Client: The target is a single-stranded DNA-binding protein from unclassified Candidatus Gastranaerophilales: MIKTLKGKLKMNEFKILGRLNWLKIQYFDNGTCMTSIYLGKKKPKVDEYETFPILFFNTRKDNVAERIAENCVQGDYIRINGKITVNEYETKDGKKRSKIELIGWNFKKVRWNAELNKYEDIDIDNDENITSDTEQAA

The starting design is a 75-residue minibinder: NEEEEELSKRERFNRLKTRFRQLMDEFERNGGKGLEELMSVYIELFQVGAQLPPSAHEEFAEVADEFARLINRFQ

Backbone model:
Amino acid sequence: MIKTLKGKLKMNEFKILGRLNWLKIQYFDNGTCMTSIYLGKKKPKVDEYETFPILFFNTRKDNVAERIAENCVQGDYIRINGKITVNEYETKDGKKRSKIELIGWNFKKVRWNAELNKYEDIDIDNDENITSDTEQAA
Amino acid sequence: NEEEEELSKRERFNRLKTRFRQLMDEFERNGGKGLEELMSVYIELFQVGAQLPPSAHEEFAEVADEFARLINRFQ
Repeated sequence: MIKTLKGKLKMNEFKILGRLNWLKIQYFDNGTCMTSIYLGKKKPKVDEYETFPILFFNTRKDNVAERIAENCVQGDYIRINGKITVNEYETKDGKKRSKIELIGWNFKKVRWNAELNKYEDIDIDNDENITSDTEQAA
Repeated sequence: NEEEEELSKRERFNRLKTRFRQLMDEFERNGGKGLEELMSVYIELFQVGAQLPPSAHEEFAEVADEFARLINRFQ
């Protein structure tokens, strides 16, 4: 009977890392911008892939659908954060159908780091002149 | 049984593709009404295509291009 805090009951997040197999950006006349992607992820222990269909939408504060289409290309590895929603519609014969949707709200390009045996984030900001190559401090 | 499920998914994808094109034709003929149903069918086609081999991804891309061109004409 303990009542929950509103914020904690609203947890709805996913995080997934995979290979960008395909994307398509579309603009609509109401100002909506949507990017559809297929994200591929290899199944453990088998030579098979799962494909995750993920949608991105621009918001007033973040043009994320445009950002992913402008910054990512087929073959990139990316980590996506987002939410899970239900898409409902009615068929012509009156049956309701529902499908789980993955809506991305953020992404990061990643690369494999063989020395650490893991993926690591890539900063997308232009390398602001890499003095960080540490030519220095020796 | 996996073979039957894949045939069912391919058949569903094909039916959705046909339905989507019918809806696009209706949208064009009725002056741009029905975008909500178009989007619902687009999303379902997109999701079913994800469960099929890569050739379906190319088929979906063609339909998405048709959709984008149609919407652009109504803006």

How does it sit?

Consultant: Its second and third helices lie across the target's strands. Binder Phe46 nestles among target Ser36, Ile37, Tyr38, Pro53, Ile54 and Leu55, with binder Ala50 alongside. The third helix runs past target Trp22, Lys24, Gln26 and Phe28. All structures and outcomes here are computed predictions, with nothing measured in a lab.

Client: Each step then alters the running best. In the binder's second helix, Ile43 touches target Leu55 and Glu101; in its third, Ile71 touches target Phe28. If we make I43L and I71V, do we lose affinity?

Consultant: No, we are predicted to gain it, and both carry forward. Binder Leu43 only grazes the target, while Val71 still meets target Phe28. Several other contacts shift, hinting that the helices resettle, but neither substitution can take sole credit.

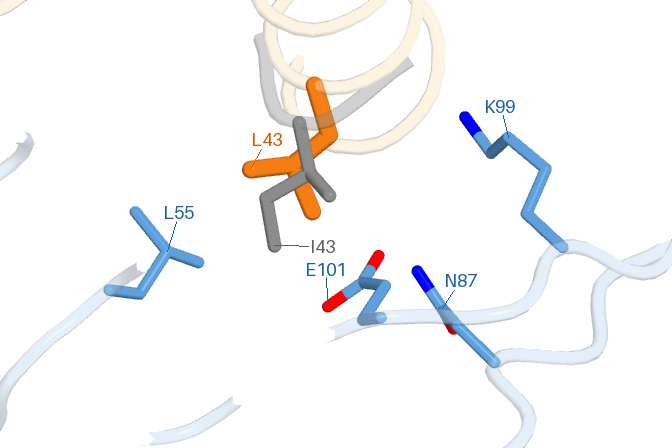
I43L near target Leu55, Asn87, Lys99 and Glu101, with the old side chain gray, the new orange and target residues blue. Throughout, dashed lines are the polar contacts of just the one model drawn; the text counts only contacts that most of the models share.

Client: Binder Ala68, in the third helix, rests on target Phe28. Does A68V reduce affinity?

Consultant: No, predicted affinity increases, so Val68 joins the running best. It reaches target Gln26 as well as Phe28, its extra methyl groups probably filling space beside the ring.

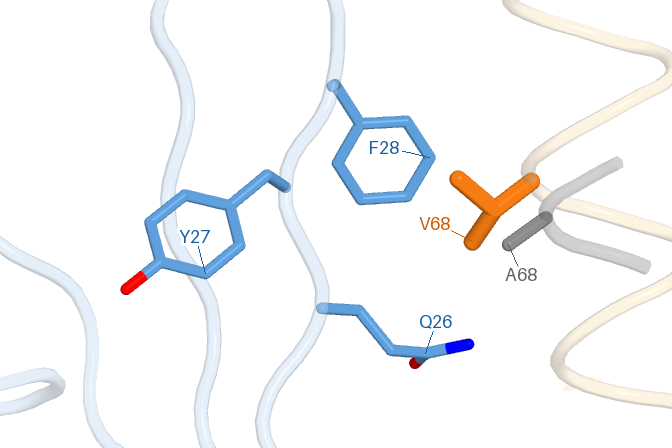
A68V beside target Gln26, Tyr27 and Phe28.

Client: Binder Leu43 skims target Leu55, Asn87, Lys99 and Glu101, and binder Phe46 occupies the patch around target Tyr38 and Pro53. Tighter or looser binding after L43F and F46M?

Consultant: Far looser, by prediction, so both are dropped. Phe43 meets target Pro53, Leu55 and Glu101, while Met46 loses only target Ile54. Crowding or the loss of a rigid ring at 46 could be responsible.

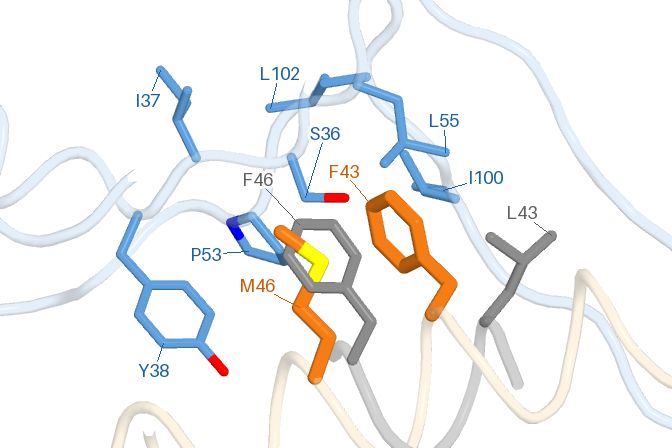
F46M and L43F among target Ser36, Tyr38, Pro53 and Leu55.

Client: Binder Gln47 touches target Pro53 and Lys99 and hydrogen-bonds to the Ile100 backbone. Binder His57 lies against target Trp22 and Tyr38. If we make Q47M and H57K, do we lose affinity?

Consultant: Yes, predicted affinity falls, and neither stays. Lys57 keeps the same partners. Met47 touches target Pro53 and Glu101 but loses the hydrogen bond, a plausible though unisolated cause.

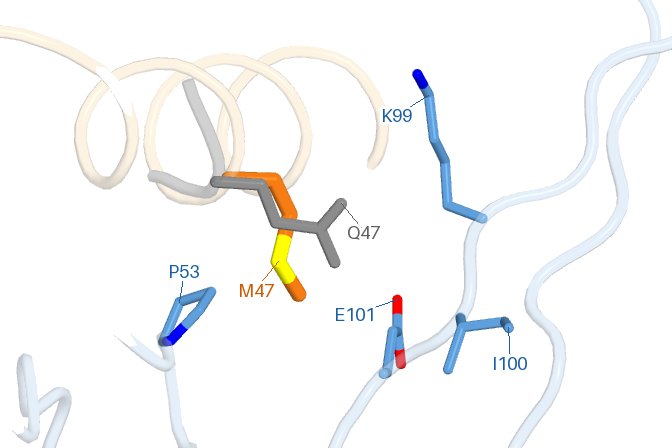
Q47M near target Pro53, Lys99, Ile100 and Glu101.

Client: Binder Leu43 has only glancing contacts, and Leu45 just brushes target Tyr38. Do L43I and L45I reduce affinity?

Consultant: No, modelled affinity seems steady, and the running best stands. Ile43 settles against target Leu55 and Glu101, and binder Glu44 gains a salt bridge to target Lys99, without evident benefit.

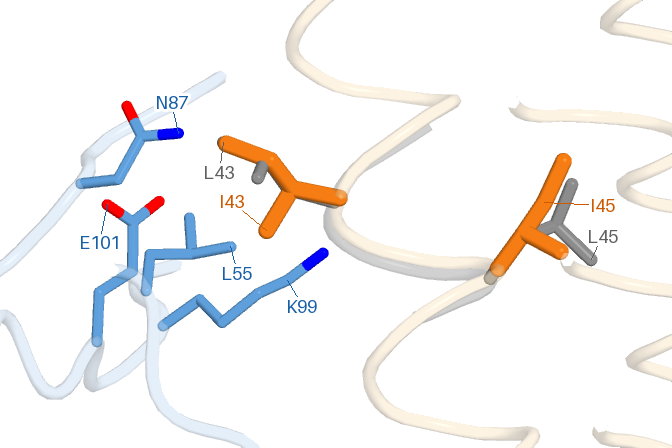
L43I and L45I, with target Leu55, Asn87, Lys99 and Glu101.

Client: Binder Ala50 sits against target Tyr38, Thr51 and Pro53, and binder Glu58 grazes target Trp22. Tighter or looser after A50L and E58Y?

Consultant: Much looser in the prediction, so both go. Leu50 keeps those neighbours, but its backbone hydrogen bond switches from target Thr51 to Tyr38. Tyr58 finds no lasting partner. Leucine may be too bulky for such a close approach.

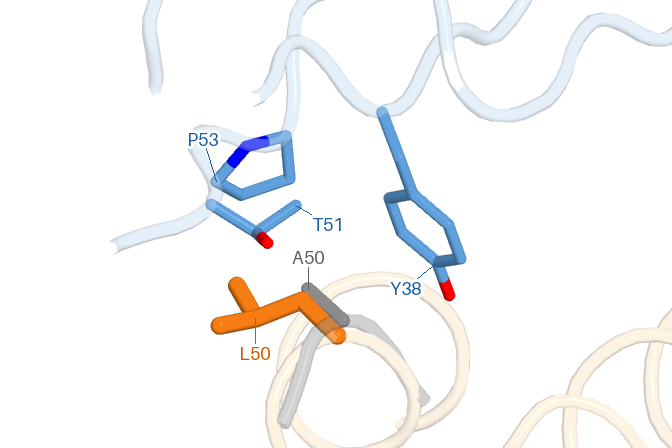
A50L against target Tyr38, Thr51 and Pro53.

Client: Binder Leu43 lies near target Lys99 and Glu101, and binder Glu58 near target Trp22. If we make L43D and E58L, do we lose affinity?

Consultant: Yes, computed affinity falls sharply, and neither is kept. Asp43 forms a salt bridge with target Lys99 but sits near the like-charged Glu101, and Leu58 has no stable contact. Repulsion and partial burial of a charge may outweigh the bridge.

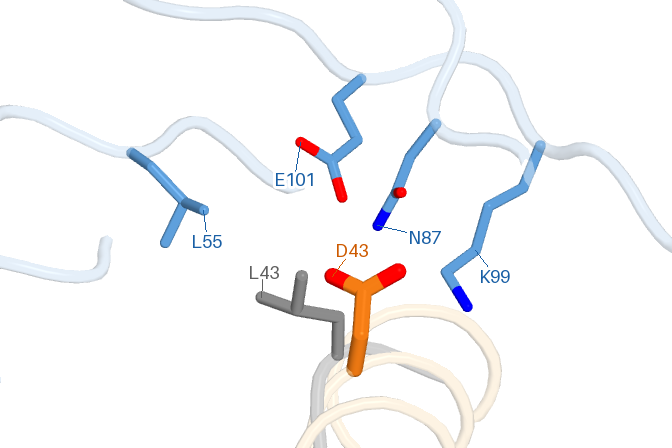
L43D among target Leu55, Asn87, Lys99 and Glu101.

Client: Binder Val71 leans on target Phe28. Does V71A reduce affinity?

Consultant: Yes, predicted affinity decreases, so valine stays. Alanine still touches the ring but probably covers less of it, and binder Gln75 loses its hydrogen bond to the target's Asp29 backbone.

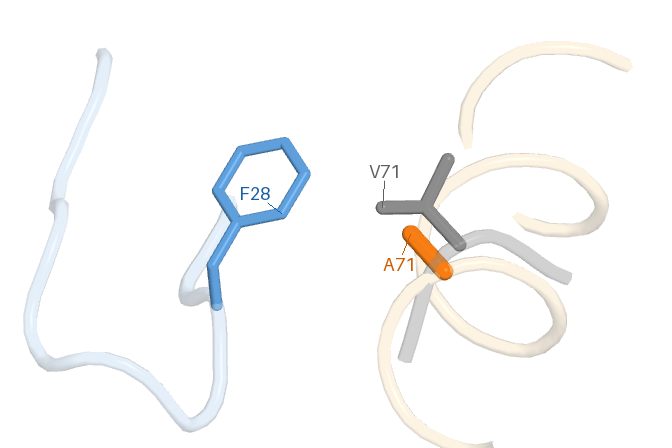
V71A beside target Phe28.

Client: The binder's last residue, Gln75, hydrogen-bonds to the backbone of target Asp29 and Asn30, in a loop. Tighter or looser after Q75W?

Consultant: Neither, really, as modelled, so glutamine remains. Trp75 lies against target Phe28 and Asn30, while binder Val71 loses its hold on that phenylalanine. New packing may simply offset what is lost.

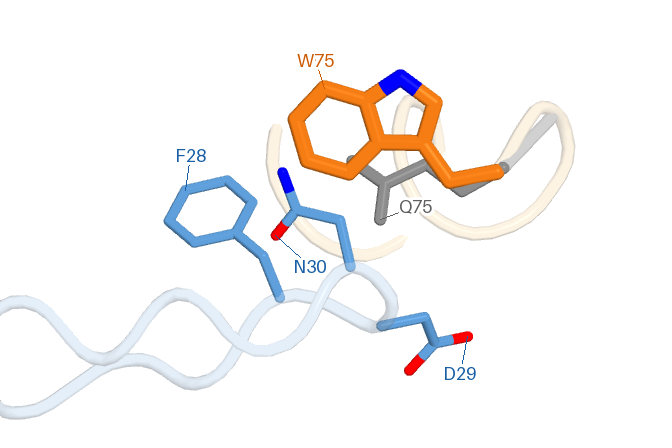
Q75W near target Phe28, Asp29 and Asn30.

Client: Binder Met39 touches target Met34, and binder Phe46 fills its patch around target Pro53. If we make M39F and F46L, do we lose affinity?

Consultant: No, predicted affinity is kept, though the pair isn't adopted. Phe39 still meets target Met34, and Leu46 retains target Ser36, Tyr38, Pro53 and Leu55. An aromatic ring at 46 therefore seems dispensable, at least in this pairing.

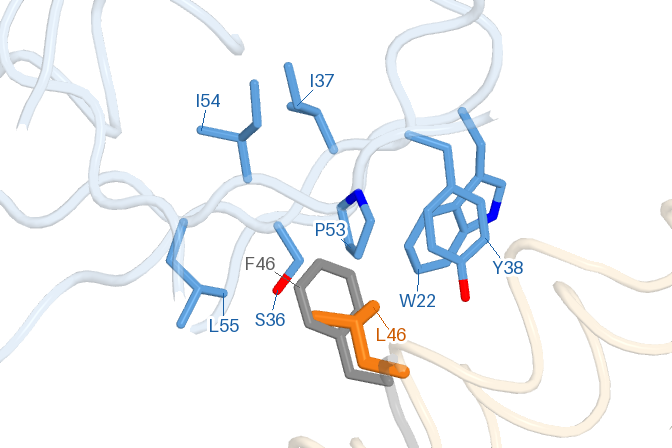
F46L among target Ser36, Tyr38, Pro53 and Leu55.

Client: Binder Gly49 hardly reaches target Tyr38, and binder Glu58 skims target Trp22. Do G49A and E58Q reduce affinity?

Consultant: No, computed affinity seems steady, leaving the running best unchanged. Ala49 remains marginal and Gln58 has no regular partner, so both probably contribute little.

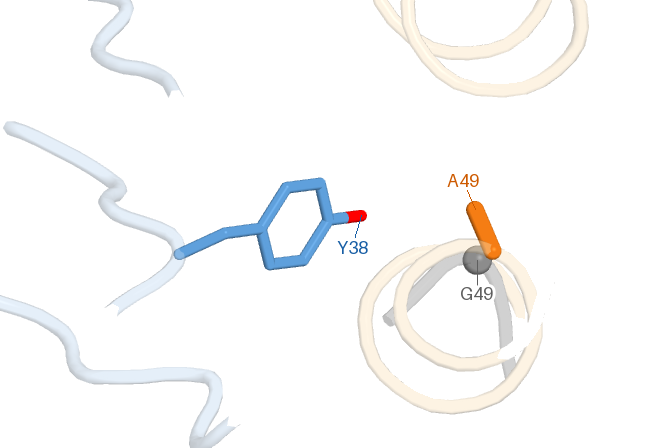
G49A beside target Tyr38.

Client: Back to binder Ala50, against target Tyr38, Thr51 and Pro53, and binder Glu58, by target Trp22. Tighter or looser after A50V and E58D?

Consultant: Far looser is the prediction, and both are discarded. Val50 shows the same hydrogen-bond switch as leucine, and Asp58 loses touch. Since Gln58 also loses touch without apparent cost, bulk at 50 is the likelier cause.

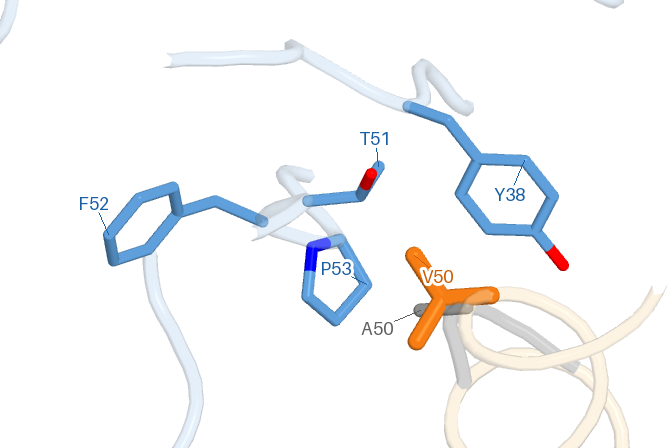
A50V against target Tyr38, Thr51, Phe52 and Pro53.

Client: Binder Leu43 still only brushes target Glu101 and its neighbours. If we make L43V, do we lose affinity?

Consultant: No, affinity is expected to hold, and leucine stays. Val43 rests against target Glu101, suggesting that this site accepts various modest aliphatic side chains.

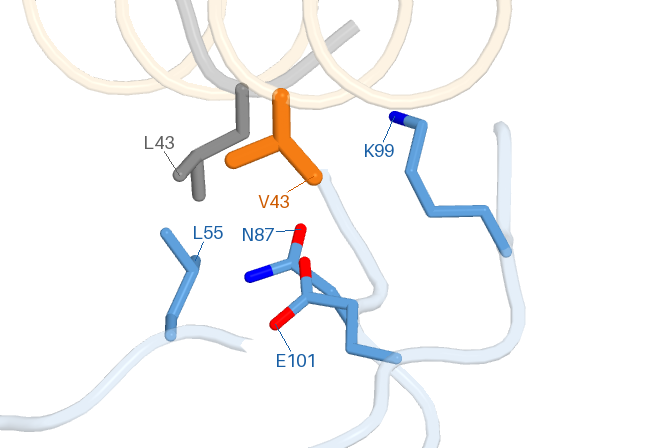
L43V near target Leu55, Asn87, Lys99 and Glu101.

Client: Binder Ser40, in the second helix, touches target Tyr89 and has a backbone hydrogen bond with target Lys99. Binder Gly49 grazes target Tyr38. Do S40G and G49A reduce affinity?

Consultant: No, predicted affinity increases, and both enter the running best. Gly40 and Ala49 make only faint contacts, but binder Glu37 now reaches target Tyr89 and Thr91, and binder Leu43 meets target Asn87. Removing the serine side chain may let the helix settle closer. G49A's earlier neutral step points toward S40G without isolating it.

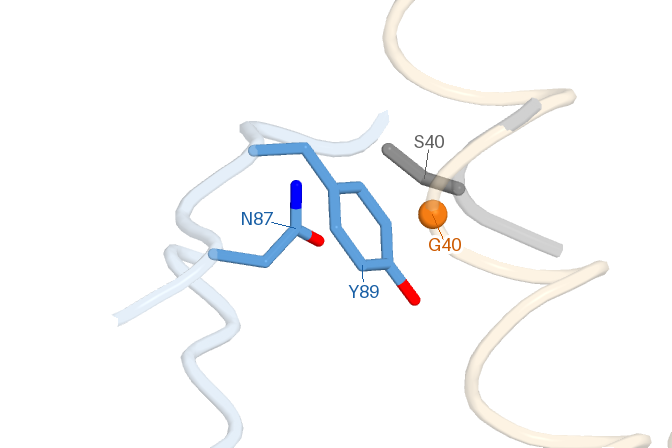
S40G beside target Asn87 and Tyr89.

Client: Binder Glu44 hydrogen-bonds to target Tyr89 and touches Lys99, while binder Ala64 has a backbone hydrogen bond with target Gln26. Tighter or looser after E44D and A64L?

Consultant: Looser, as computed, so neither carries forward. Asp44 gains a salt bridge to target Lys99 but loses Tyr89, perhaps for lack of reach. Leu64 presses on target Gln26, which loses its hydrogen bonds with binder positions 42 and 64. Either substitution could be responsible.

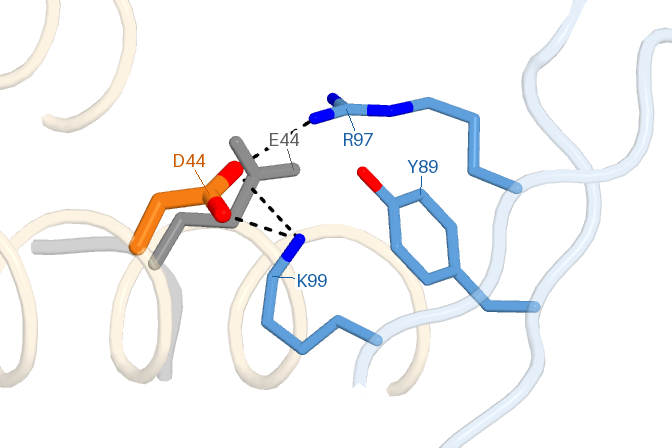
E44D near target Tyr89, Arg97 and Lys99.

Client: Binder Tyr42 hydrogen-bonds to target Gln26 and lies against target Met34. If we make Y42N, do we lose affinity?

Consultant: No, modelled affinity is kept, though tyrosine stays. Asn42 has no persistent contact, so those interactions apparently matter less than they look.

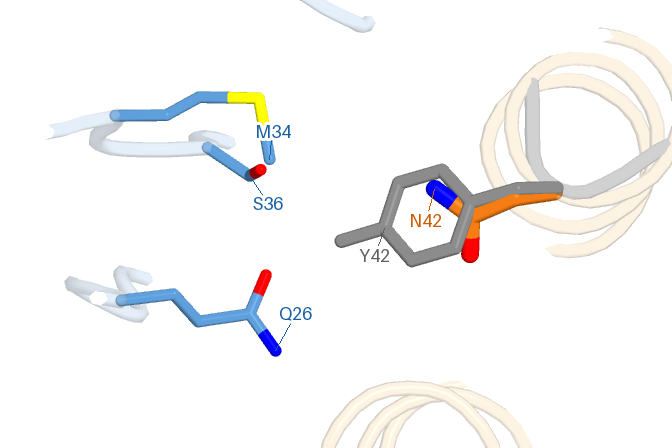
Y42N near target Gln26, Met34 and Ser36.

Client: Binder Arg21, in the first helix, has no steady target partner, and binder Ala61 touches target Lys24. Do R21H and A61S reduce affinity?

Consultant: No, predicted affinity seems steady, and neither is adopted. His21 stays unengaged, while Ser61 adds a hydrogen bond to target Lys24, perhaps merely replacing one with water.

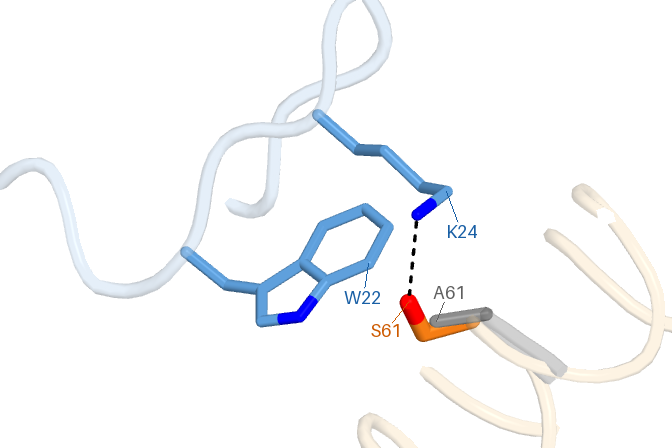
A61S beside target Trp22 and Lys24.

Client: Binder Glu37 rests on target Tyr89 and Thr91, and binder Gln75 bonds to the backbone of target Asp29 and Asn30. Tighter or looser after E37D and Q75E?

Consultant: Looser, by prediction, so both are dropped. Asp37 only skims target Glu90, and Glu75 scarcely reaches the loop. Aspartate may be too short, and glutamate lacks glutamine's hydrogen-bond donor, but their effects can't be separated.

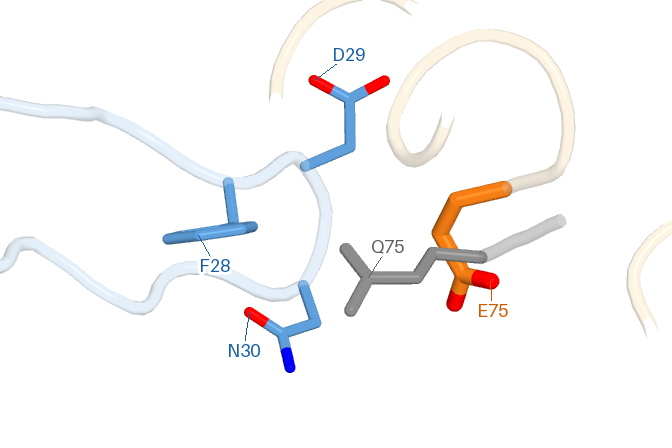
Q75E near target Phe28, Asp29 and Asn30.

Client: Binder Ala61 touches target Lys24, while binder Glu62 has no lasting contact. If we make A61S and E62R, do we lose affinity?

Consultant: No, computed affinity holds, and the running best stands. Ser61 again bonds to target Lys24 without evident gain, and Arg62 remains unpartnered.

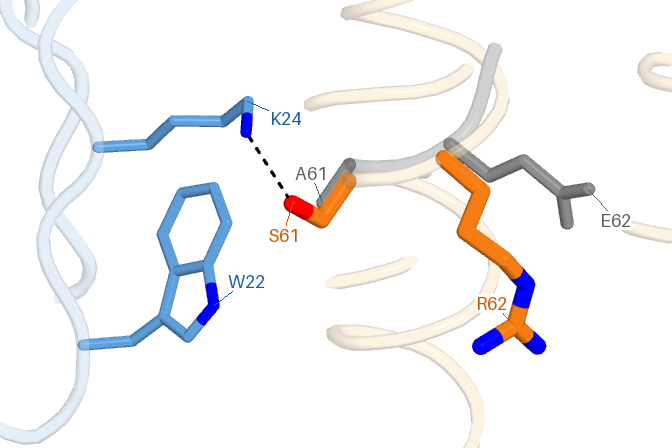
A61S and E62R, with target Trp22 and Lys24.

Client: Which design is best overall?

Consultant: The one carrying S40G, I43L, G49A, A68V and V71 from I71V. Its interface is confidently modelled, and it is predicted to bind far better than the start: NEEEEELSKRERFNRLKTRFRQLMDEFERNGGKGLEELMGVYLELFQVAAQLPPSAHEEFAEVADEFVRLVNRFQ

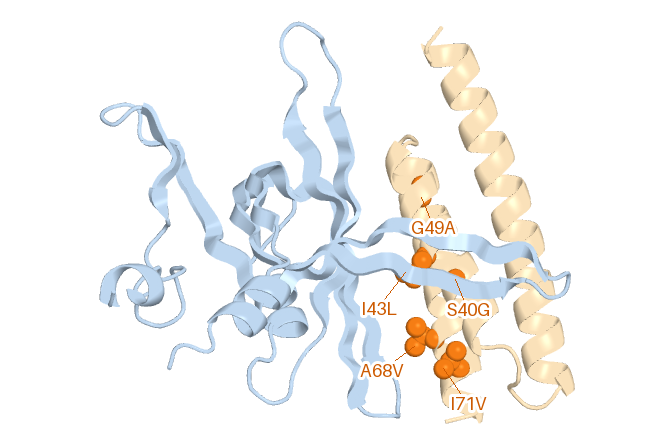
The final complex, with the target pale blue, the binder pale orange and side chains that differ from the start as orange spheres.

Client: So what does this target want from a binder?

Consultant: The predictions favor two hydrophobic footholds. On the binder's second helix, position 46 takes phenylalanine, or possibly leucine, and a small alanine at 50 fits against target Tyr38, Thr51 and Pro53. On the third, valines at 68 and 71 cover target Phe28, and alanine does less well at either. They also favor a modest aliphatic residue at binder position 43, and Gly40 together with Ala49.

Around these, they favor keeping binder Glu37 and Glu44, long enough to reach target Tyr89, and binder Gln47 and Gln75, which bond to the target's backbone. The things to avoid are bulk at 50 and perhaps 64, and aspartate or phenylalanine at 43, although these cautions and the polar preferences all rest on paired substitutions.